Designing a nanobody against a DUF2202 protein

The target is a DUF2202 domain-containing protein from Clostridiaceae.

Target sequence: MYGAIRSKLDNDLTLEKMLIYAIEDEYLARTEYELALKSLGDEKPFNSIINSEVHHINWLKELLQKYNIPIPEDRSYEFLKMPSSLDEALEYGIHAEIENIEMYERFLSHSLPEDVQEVFKKLRDSSKGHLLVLKNRKEKI

Starting nanobody, numbered sequentially along its chain: QLQLVESGGGLVQAGGSMRLSCAASRNIARYFFGWHRQAPGKQRELVAKIGEYFTNYADSVKGRFTISRDNTKNTVYLQMNSLKVEDTAVYYCAAWYYRSIEDYWGQGTQVTVSS

This is the structural model for those sequences.
Amino acid sequence: MYGAIRSKLDNDLTLEKMLIYAIEDEYLARTEYELALKSLGDEKPFNSIINSEVHHINWLKELLQKYNIPIPEDRSYEFLKMPSSLDEALEYGIHAEIENIEMYERFLSHSLPEDVQEVFKKLRDSSKGHLLVLKNRKEKI
Amino acid sequence: QLQLVESGGGLVQAGGSMRLSCAASRNIARYFFGWHRQAPGKQRELVAKIGEYFTNYADSVKGRFTISRDNTKNTVYLQMNSLKVEDTAVYYCAAWYYRSIEDYWGQGTQVTVSS
């Protein structure tokens, strides 16, 4: 279990745990879109979405450092399958963004420092944008 | 735990057709499925896979096999047409959930294609 799916099993969320689950899920997102690009080439929208994932990871690294939490190793490749088609890659991305949004909505229902709350809101809103772009691309197939 | 039971295998003449079924023990929404086969003395190979919105096929079966799903019956199917002796194998249904490392496997059903 890793990232958002791992967080669903945790009934005692702390700030440290939420930051760890968040960066794990952003690692998963970056790797998911890397695998799509590796399989399909420079395919929209994966080529633009992946750029924002680097920024998301960096924002979370800054929070982890600020709160003296060790930055976890990226193990995201252990949990992902290589897509064989555009339709498959889009379906994986849509699931990823839905799970990511649900995770941040749950975290935002907790008491959080203002800087963490601001970052989680930005990440949730970014994932909502990604979800719309992915769904729109799937409709054109 | 998700349990999978294959059925529909048996003996068929070359050129014939057969439909395999994979019954799941619970709701299959959000699961991905694959049919694999293992011929005598060969490695297990993926034949077809299906999500909610995609299907993919091994080149050796394209145009002859069709994977489908009925979420209301919690069942996945493999329609096999224009069968060849080379299609003789034990056919396994497999399922996985999004971003889980755990795969679920059925016990297999034998398909034998005679000339």
């Amino acid at each position: 279990m890793y990232g958002a799916i791992r967080s669903k099993l945790d009934n005692d969320l702390t700030l440290e745990k939420m930051l760890i689950y968040a960066i794990e899920d952003e690692y998963l997102a970056r790797t998911e879109y890397e695998l799509a690009l590796k399989s399909l080439g420079d395919e929209k929208p994966f080529n633009s979405i992946i750029n924002s994932e680097v920024h998301h990871i960096n924002w979370l690294k800054e929070l982890l450092q600020k709160y003296n939490i060790p930055i976890p190793e990226d193990r995201s490749y252990e949990f992902l399958k290589m897509p064989s088609s555009l339709d498959e890659a889009l379906e994986y991305g849509i699931h990823a963004e839905i799970e990511n949004i649900e995770m941040y909505e749950r975290f935002l229902s907790h008491s959080l420092p203002e800087d963490v709350q601001e970052v989680f809101k930005k990440l949730r809103d970014s994932s909502k944008g990604h979800l719309l772009v992915l769904k729109n691309r799937k409709e054109k197939i | 735990q998700l349990q999978l039971v294959e059925s529909g295998g048996g003996l068929v003449q070359a050129g014939g057709s057969m439909r395999l079924s994979c019954a799941a023990s619970r709701n299959i929404a959000r699961y991905f499925f694959g049919w694999h086969r293992q011929a005598p003395g060969k490695q297990r190979e993926l034949v077809a896979k299906i999500g909610e919105y995609f299907t993919n096929y091994a080149d050796s079966v394209k145009g002859r096999f069709t994977i489908s799903r009925d979420n209301t019956k919690n069942t996945v199917y493999l329609q096999m047409n224009s069968l060849k002796v080379e299609d003789t194998a034990v056919y396994y249904c497999a399922a996985w959930y999004y971003r889980s490392i755990e795969d679920y496997w059925g016990q297999g059903t034998q398909v034998t294609v005679s000339s």

Every structure and binding effect described here is predicted by computation, not measured.

The first variant puts tyrosine in place of Phe32 and arginine in place of Lys49 in the nanobody. Phe32, in CDR1, rests on target Glu91 and Tyr92; Lys49, in CDR2, hydrogen-bonds to target Ser84 and forms a salt bridge with Glu88. The prediction puts the pair level with the starting design, which stays. Tyr32 adds a hydrogen bond to target His95, while Arg49 trades Ser84 for the Met82 backbone and keeps the salt bridge, suggesting that either long, positive side chain can serve.

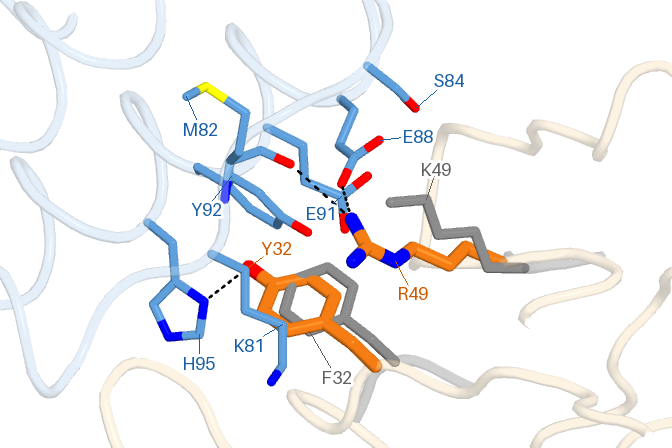
Lys49 to arginine and Phe32 to tyrosine near target Glu88 and His95, with old side chains gray, new ones orange and target residues blue. These views use one predicted model apiece and draw its polar contacts as dashes; the text goes by what most predictions agree on, which may be fewer bonds.

Next come valine in place of Phe54 and phenylalanine in place of Tyr98. Phe54, in CDR2, lies against target Asp87, Glu88 and Glu91. Tyr98, in CDR3, touches target Tyr92, His95 and Ala96 and hydrogen-bonds to Glu32 and the helix backbone. The predicted result is a tie, and neither change is kept. Val54 loses the packing against Glu88, while Phe98 gives up the hydrogen bonds and reaches target Glu99.

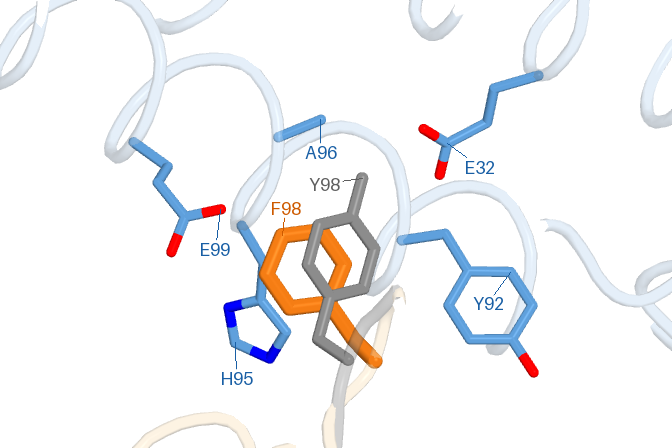
Tyr98 to phenylalanine, with target Glu32, Tyr92 and His95.

Glycine in place of Phe54 removes the side chain covering target Asp87, Glu88 and Glu91. This variant comes out far behind in the prediction, with no reliable binding arrangement. Lost packing and a more flexible loop are both plausible causes.

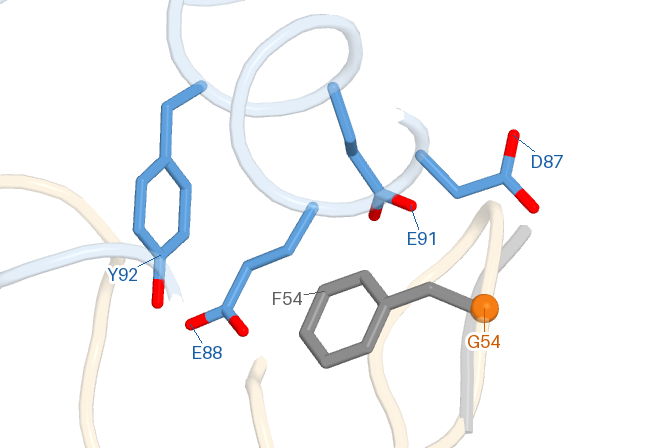
Phe54 to glycine, overlaid on the earlier pose beside target Asp87, Glu88 and Glu91.

Tyrosine in place of Phe54 adds a hydroxyl to the ring on that same acidic patch. In the prediction it falls behind the start. The ring keeps its contacts and gains a hydrogen bond to target Glu88, which may not repay the cost of stripping water from the hydroxyl.

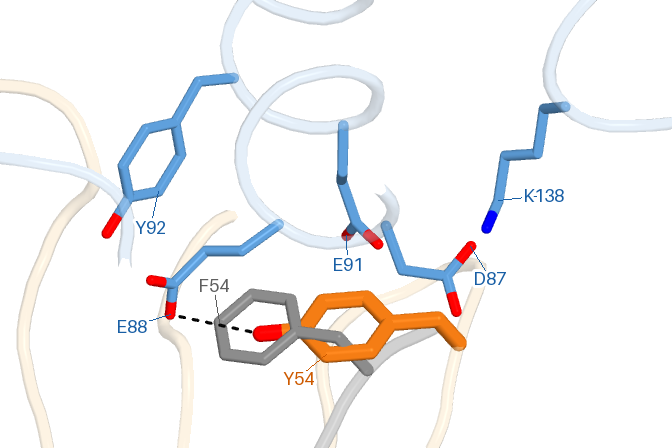
Phe54 to tyrosine, with target Asp87, Glu88 and Glu91.

Another variant has alanine in place of Lys49, the partner of target Ser84 and Glu88, and tyrosine in place of Glu52, which makes a backbone hydrogen bond with the like-charged target Glu91. It lands far behind, and no dependable complex is predicted. Alanine cannot form the salt bridge, but either change could be responsible.

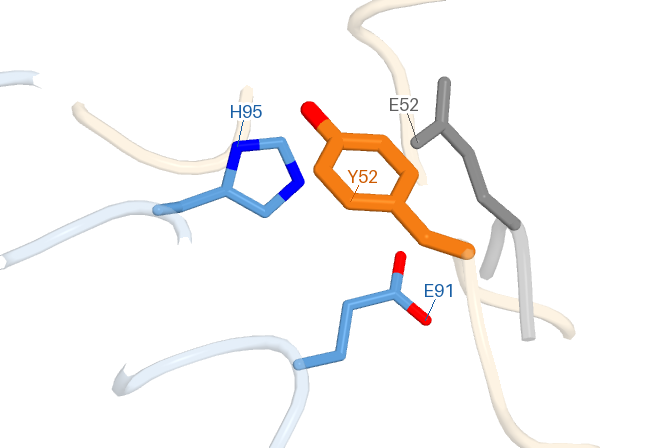
Glu52 to tyrosine, overlaid on the earlier pose beside target Glu91 and His95.

Phenylalanine in place of Tyr98 now appears alone, removing the hydroxyl that bonds to target Glu32 and the backbone of Tyr92 and Ala96. It comes out ahead in the prediction and becomes the best design so far. The ring still sits against Tyr92, His95 and Ala96, while nanobody Phe54 gains contact with target Tyr92, and nanobody Asn56 with target Ser84. The site seems to value the ring over its hydrogen bonds. In hindsight, Val54 probably cancelled this gain earlier.

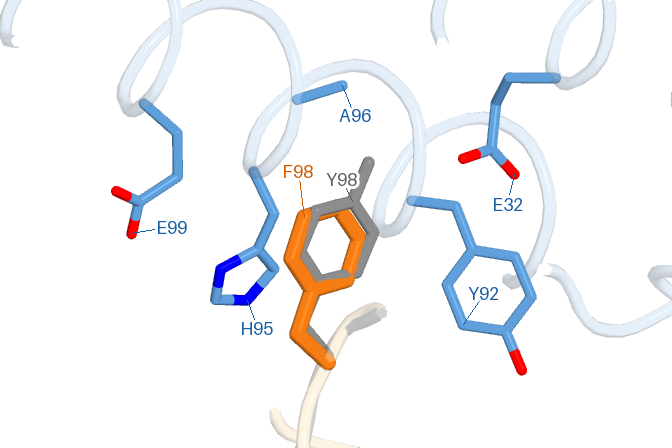
Tyr98 to phenylalanine, with target Glu32, Tyr92, His95 and Ala96.

With Phe98 carried forward, the next change is leucine in place of Tyr53, which leans on target Glu91 and Lys138. The prediction is essentially unchanged, so tyrosine stays. Leucine no longer packs against Lys138 but preserves the backbone hydrogen bonds to both residues, which may matter more than the ring.

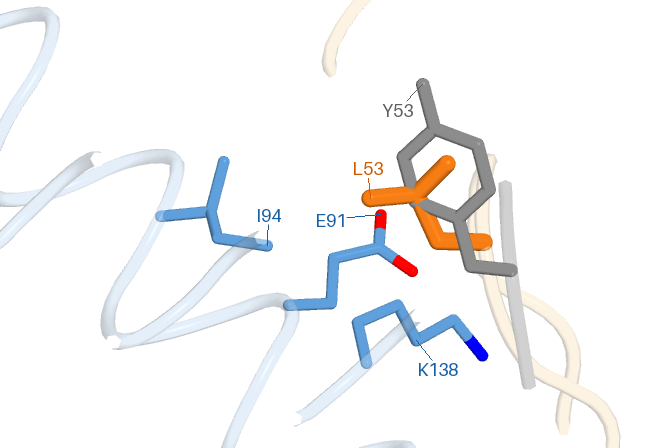
Tyr53 to leucine, with target Glu91, Ile94 and Lys138.

Asparagine in place of Lys49 offers target Ser84 and Glu88 a shorter, neutral partner. The prediction leaves it far behind the best design so far. Asn49 hardly reaches either residue, and nanobody Arg30 and Phe32 lose contacts too. Polarity alone apparently cannot replace lysine's reach and charge.

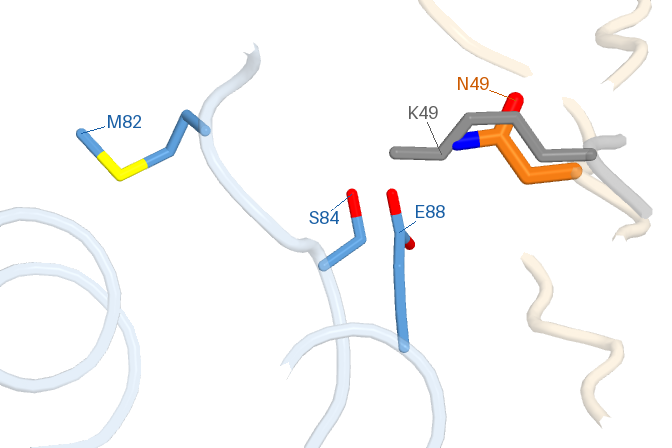
Lys49 to asparagine, with target Met82, Ser84 and Glu88.

Lysine in place of Phe54 comes together with tyrosine in place of Trp96. Phe54 covers the target's acidic patch and Tyr92; Trp96, in CDR3, lies against target Lys81. The pair comes out far behind, without a trustworthy predicted complex. A positive charge might seem suited to the acids, yet it sacrifices the ring's packing; the effect of Tyr96 cannot be separated from this.

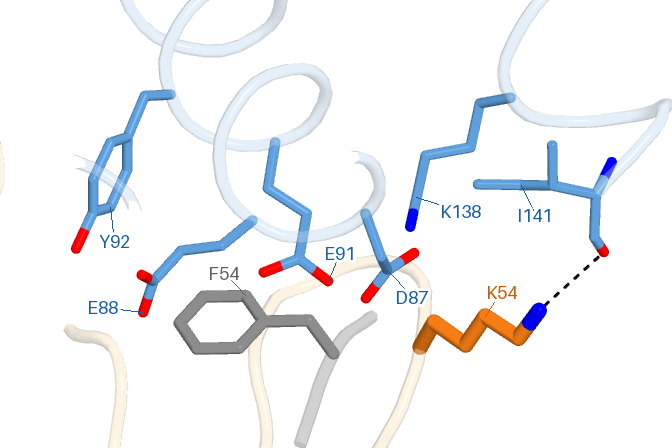
Phe54 to lysine, with target Asp87, Glu88, Glu91 and Tyr92.

Glycine in place of Ile101 removes a CDR3 side chain that touches target Glu78 and Phe79. This variant moves ahead in the prediction and is now the best design so far. Gly101 scarcely meets those residues, and nanobody Arg30 loses its salt bridge to target Glu99. The contacts do not explain the gain, though glycine might ease strain in the loop.

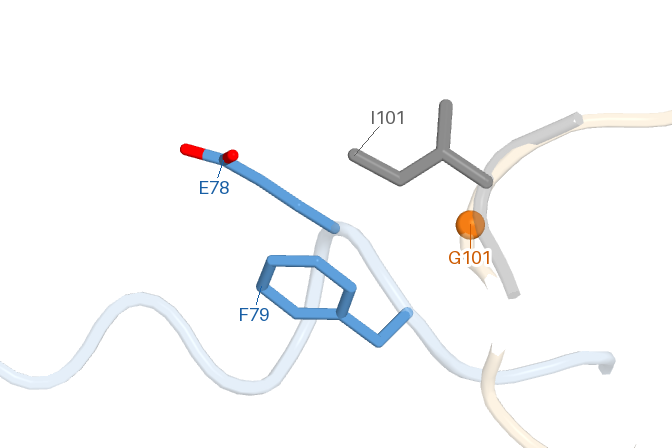
Ile101 to glycine, with target Glu78 and Phe79.

On the design carrying Phe98 and Gly101, tyrosine in place of Phe32 alters the ring beside target Glu91 and Tyr92. It comes out even in the prediction and is not kept. The packing persists, and a new hydrogen bond to target His95 seemingly adds little.

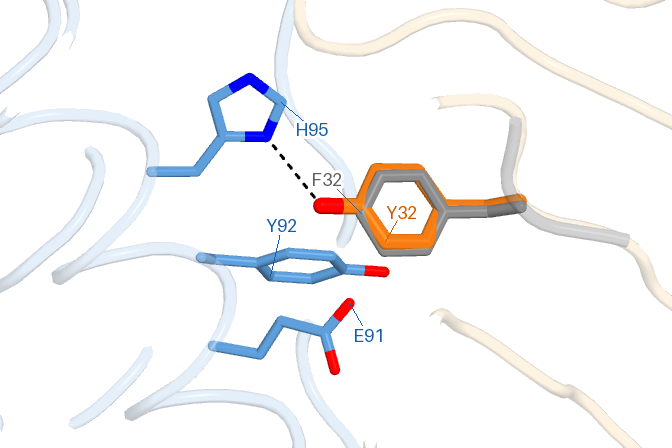
Phe32 to tyrosine, with target Glu91, Tyr92 and His95.

Leucine in place of Trp96 changes the group resting on target Lys81. The prediction puts it behind. Leucine still touches Lys81, but target Ser84 now hydrogen-bonds to nanobody Asn56 instead of Lys49. Tryptophan's broad aromatic face probably suits lysine's long, charged chain better.

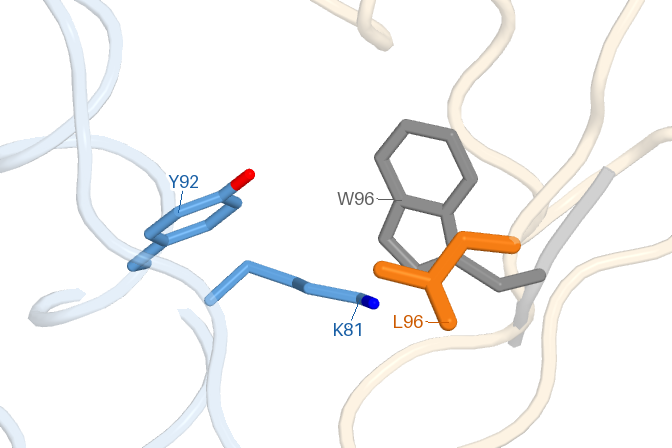
Trp96 to leucine, with target Lys81 and Tyr92.

Alanine in place of Lys49, this time alone, shortens the side chain that links the target's Met82 backbone, Ser84 and Glu88. It falls far behind, and the prediction finds no convincing way to dock it. This change could therefore account for the earlier result with Tyr52.

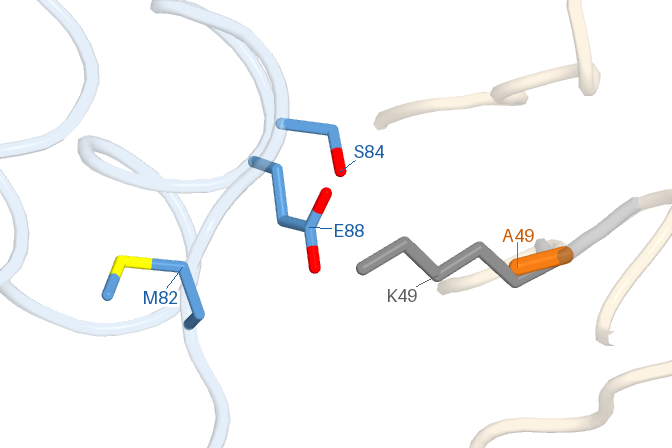
Lys49 to alanine, overlaid on the earlier pose beside target Met82, Ser84 and Glu88.

Histidine in place of Trp96 puts a smaller ring where tryptophan meets target Lys81. This variant comes out behind in the prediction. The Lys81 contact survives, while nanobody Asn56 loses its hydrogen bond to target Glu88. Taken with leucine, this suggests that the size of the ring system matters.

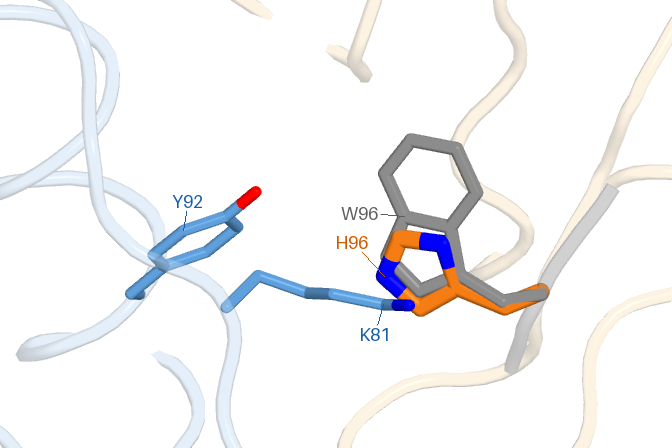
Trp96 to histidine, with target Lys81 and Tyr92.

Then come threonine in place of Asn56 and leucine in place of Ser100. Asn56 touches target Ser84 and hydrogen-bonds to Ser85 and Glu88, whereas Ser100 only grazes target Phe79. Together they finish behind in the prediction. Thr56 largely loses its partners, Leu100 meets target Met1, and nanobody Arg30 regains its salt bridge. The missing hydrogen bonds are a plausible cause, although neither change is tested alone.

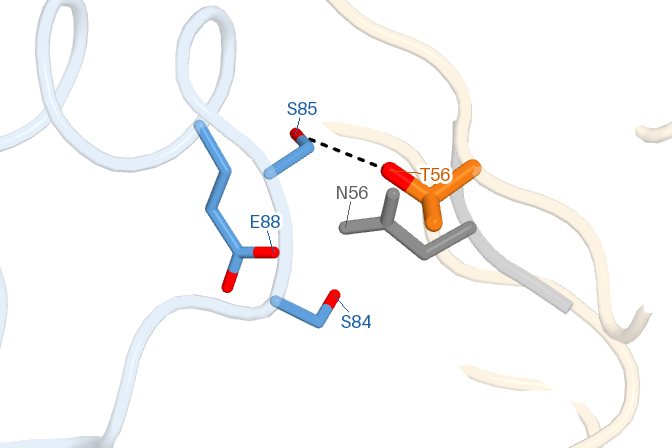
Asn56 to threonine, with target Ser84, Ser85 and Glu88.

Leucine in place of Lys49 brings nonpolar bulk to the position that bonds with target Met82, Ser84 and Glu88. The predicted outcome is far behind, with no credible placement on the target. Bulk evidently does not substitute for a charged tip among these oxygen atoms.

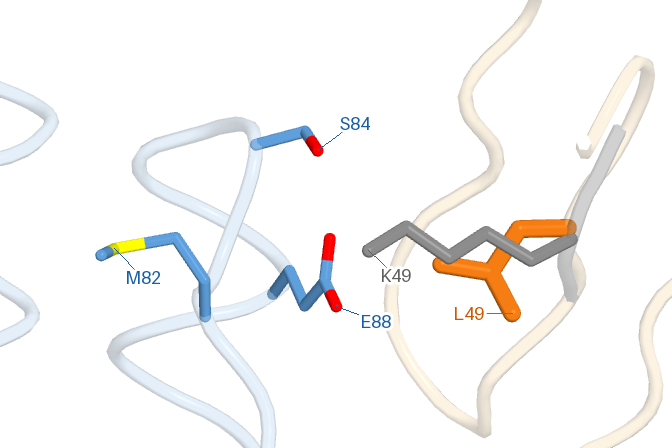
Lys49 to leucine, overlaid on the earlier pose beside target Met82, Ser84 and Glu88.

Tyrosine in place of Phe32 returns alongside glutamate in place of Tyr97. Phe32 rests on target Glu91 and Tyr92, while Tyr97 only brushes target Ile5, Lys8 and Glu99. The pair comes out ahead in the prediction, and both changes are kept. Tyr32 packs only against Tyr92, and Glu97 has no lasting target contact. Because Tyr32 alone makes no difference, the gain probably involves Glu97, by itself or in combination, but the contacts do not show how.

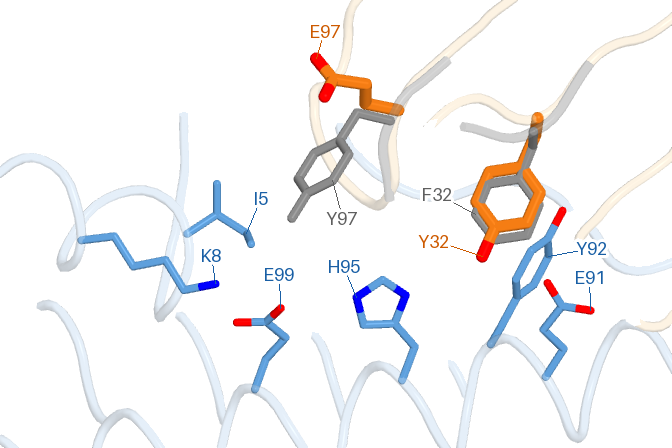
Phe32 to tyrosine and Tyr97 to glutamate, with target Lys8, Tyr92 and Glu99.

The best design overall carries Tyr32, Glu97, Phe98 and Gly101. It comes out far ahead of the start in the prediction, with a confidently modelled interface.

Final sequence: QLQLVESGGGLVQAGGSMRLSCAASRNIARYYFGWHRQAPGKQRELVAKIGEYFTNYADSVKGRFTISRDNTKNTVYLQMNSLKVEDTAVYYCAAWEFRSGEDYWGQGTQVTVSS

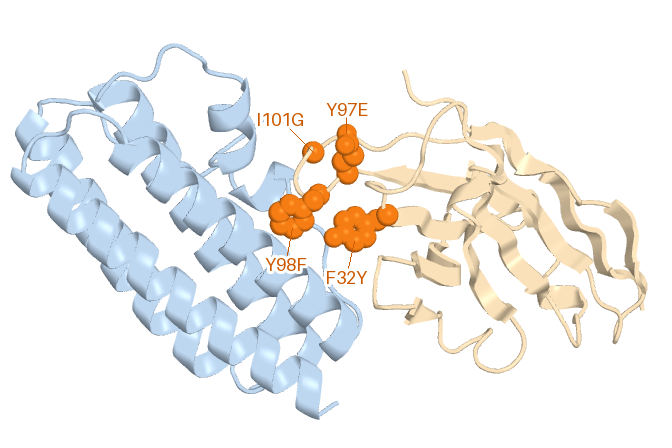
The final complex, with the target pale blue, the nanobody pale orange and the changed side chains as orange spheres.

In CDR2, the predictions favor a long, positive side chain at nanobody position 49, reaching target Glu88 and the nearby loop. Lysine serves and arginine appears tolerated; short or neutral replacements are best avoided. Position 54 does best with phenylalanine across the acidic helix, rather than glycine or tyrosine. Asn56 seems worth keeping for its hydrogen bonds, while position 53 accepts tyrosine or leucine.

In CDR3, they favor tryptophan over smaller residues at 96, against target Lys81, and a ring without a hydroxyl at 98, against target Tyr92, His95 and Ala96. Glycine at 101 is preferred, as is glutamate at 97 when paired with Tyr32 in CDR1. Nanobody Arg99 forms salt bridges with target Asp25 and Glu32, and nanobody Asp103 with target Lys81, though neither is varied. Overall, the predictions reward preserving the charged anchor at 49 and the aromatic packing more than adding hydrogen bonds.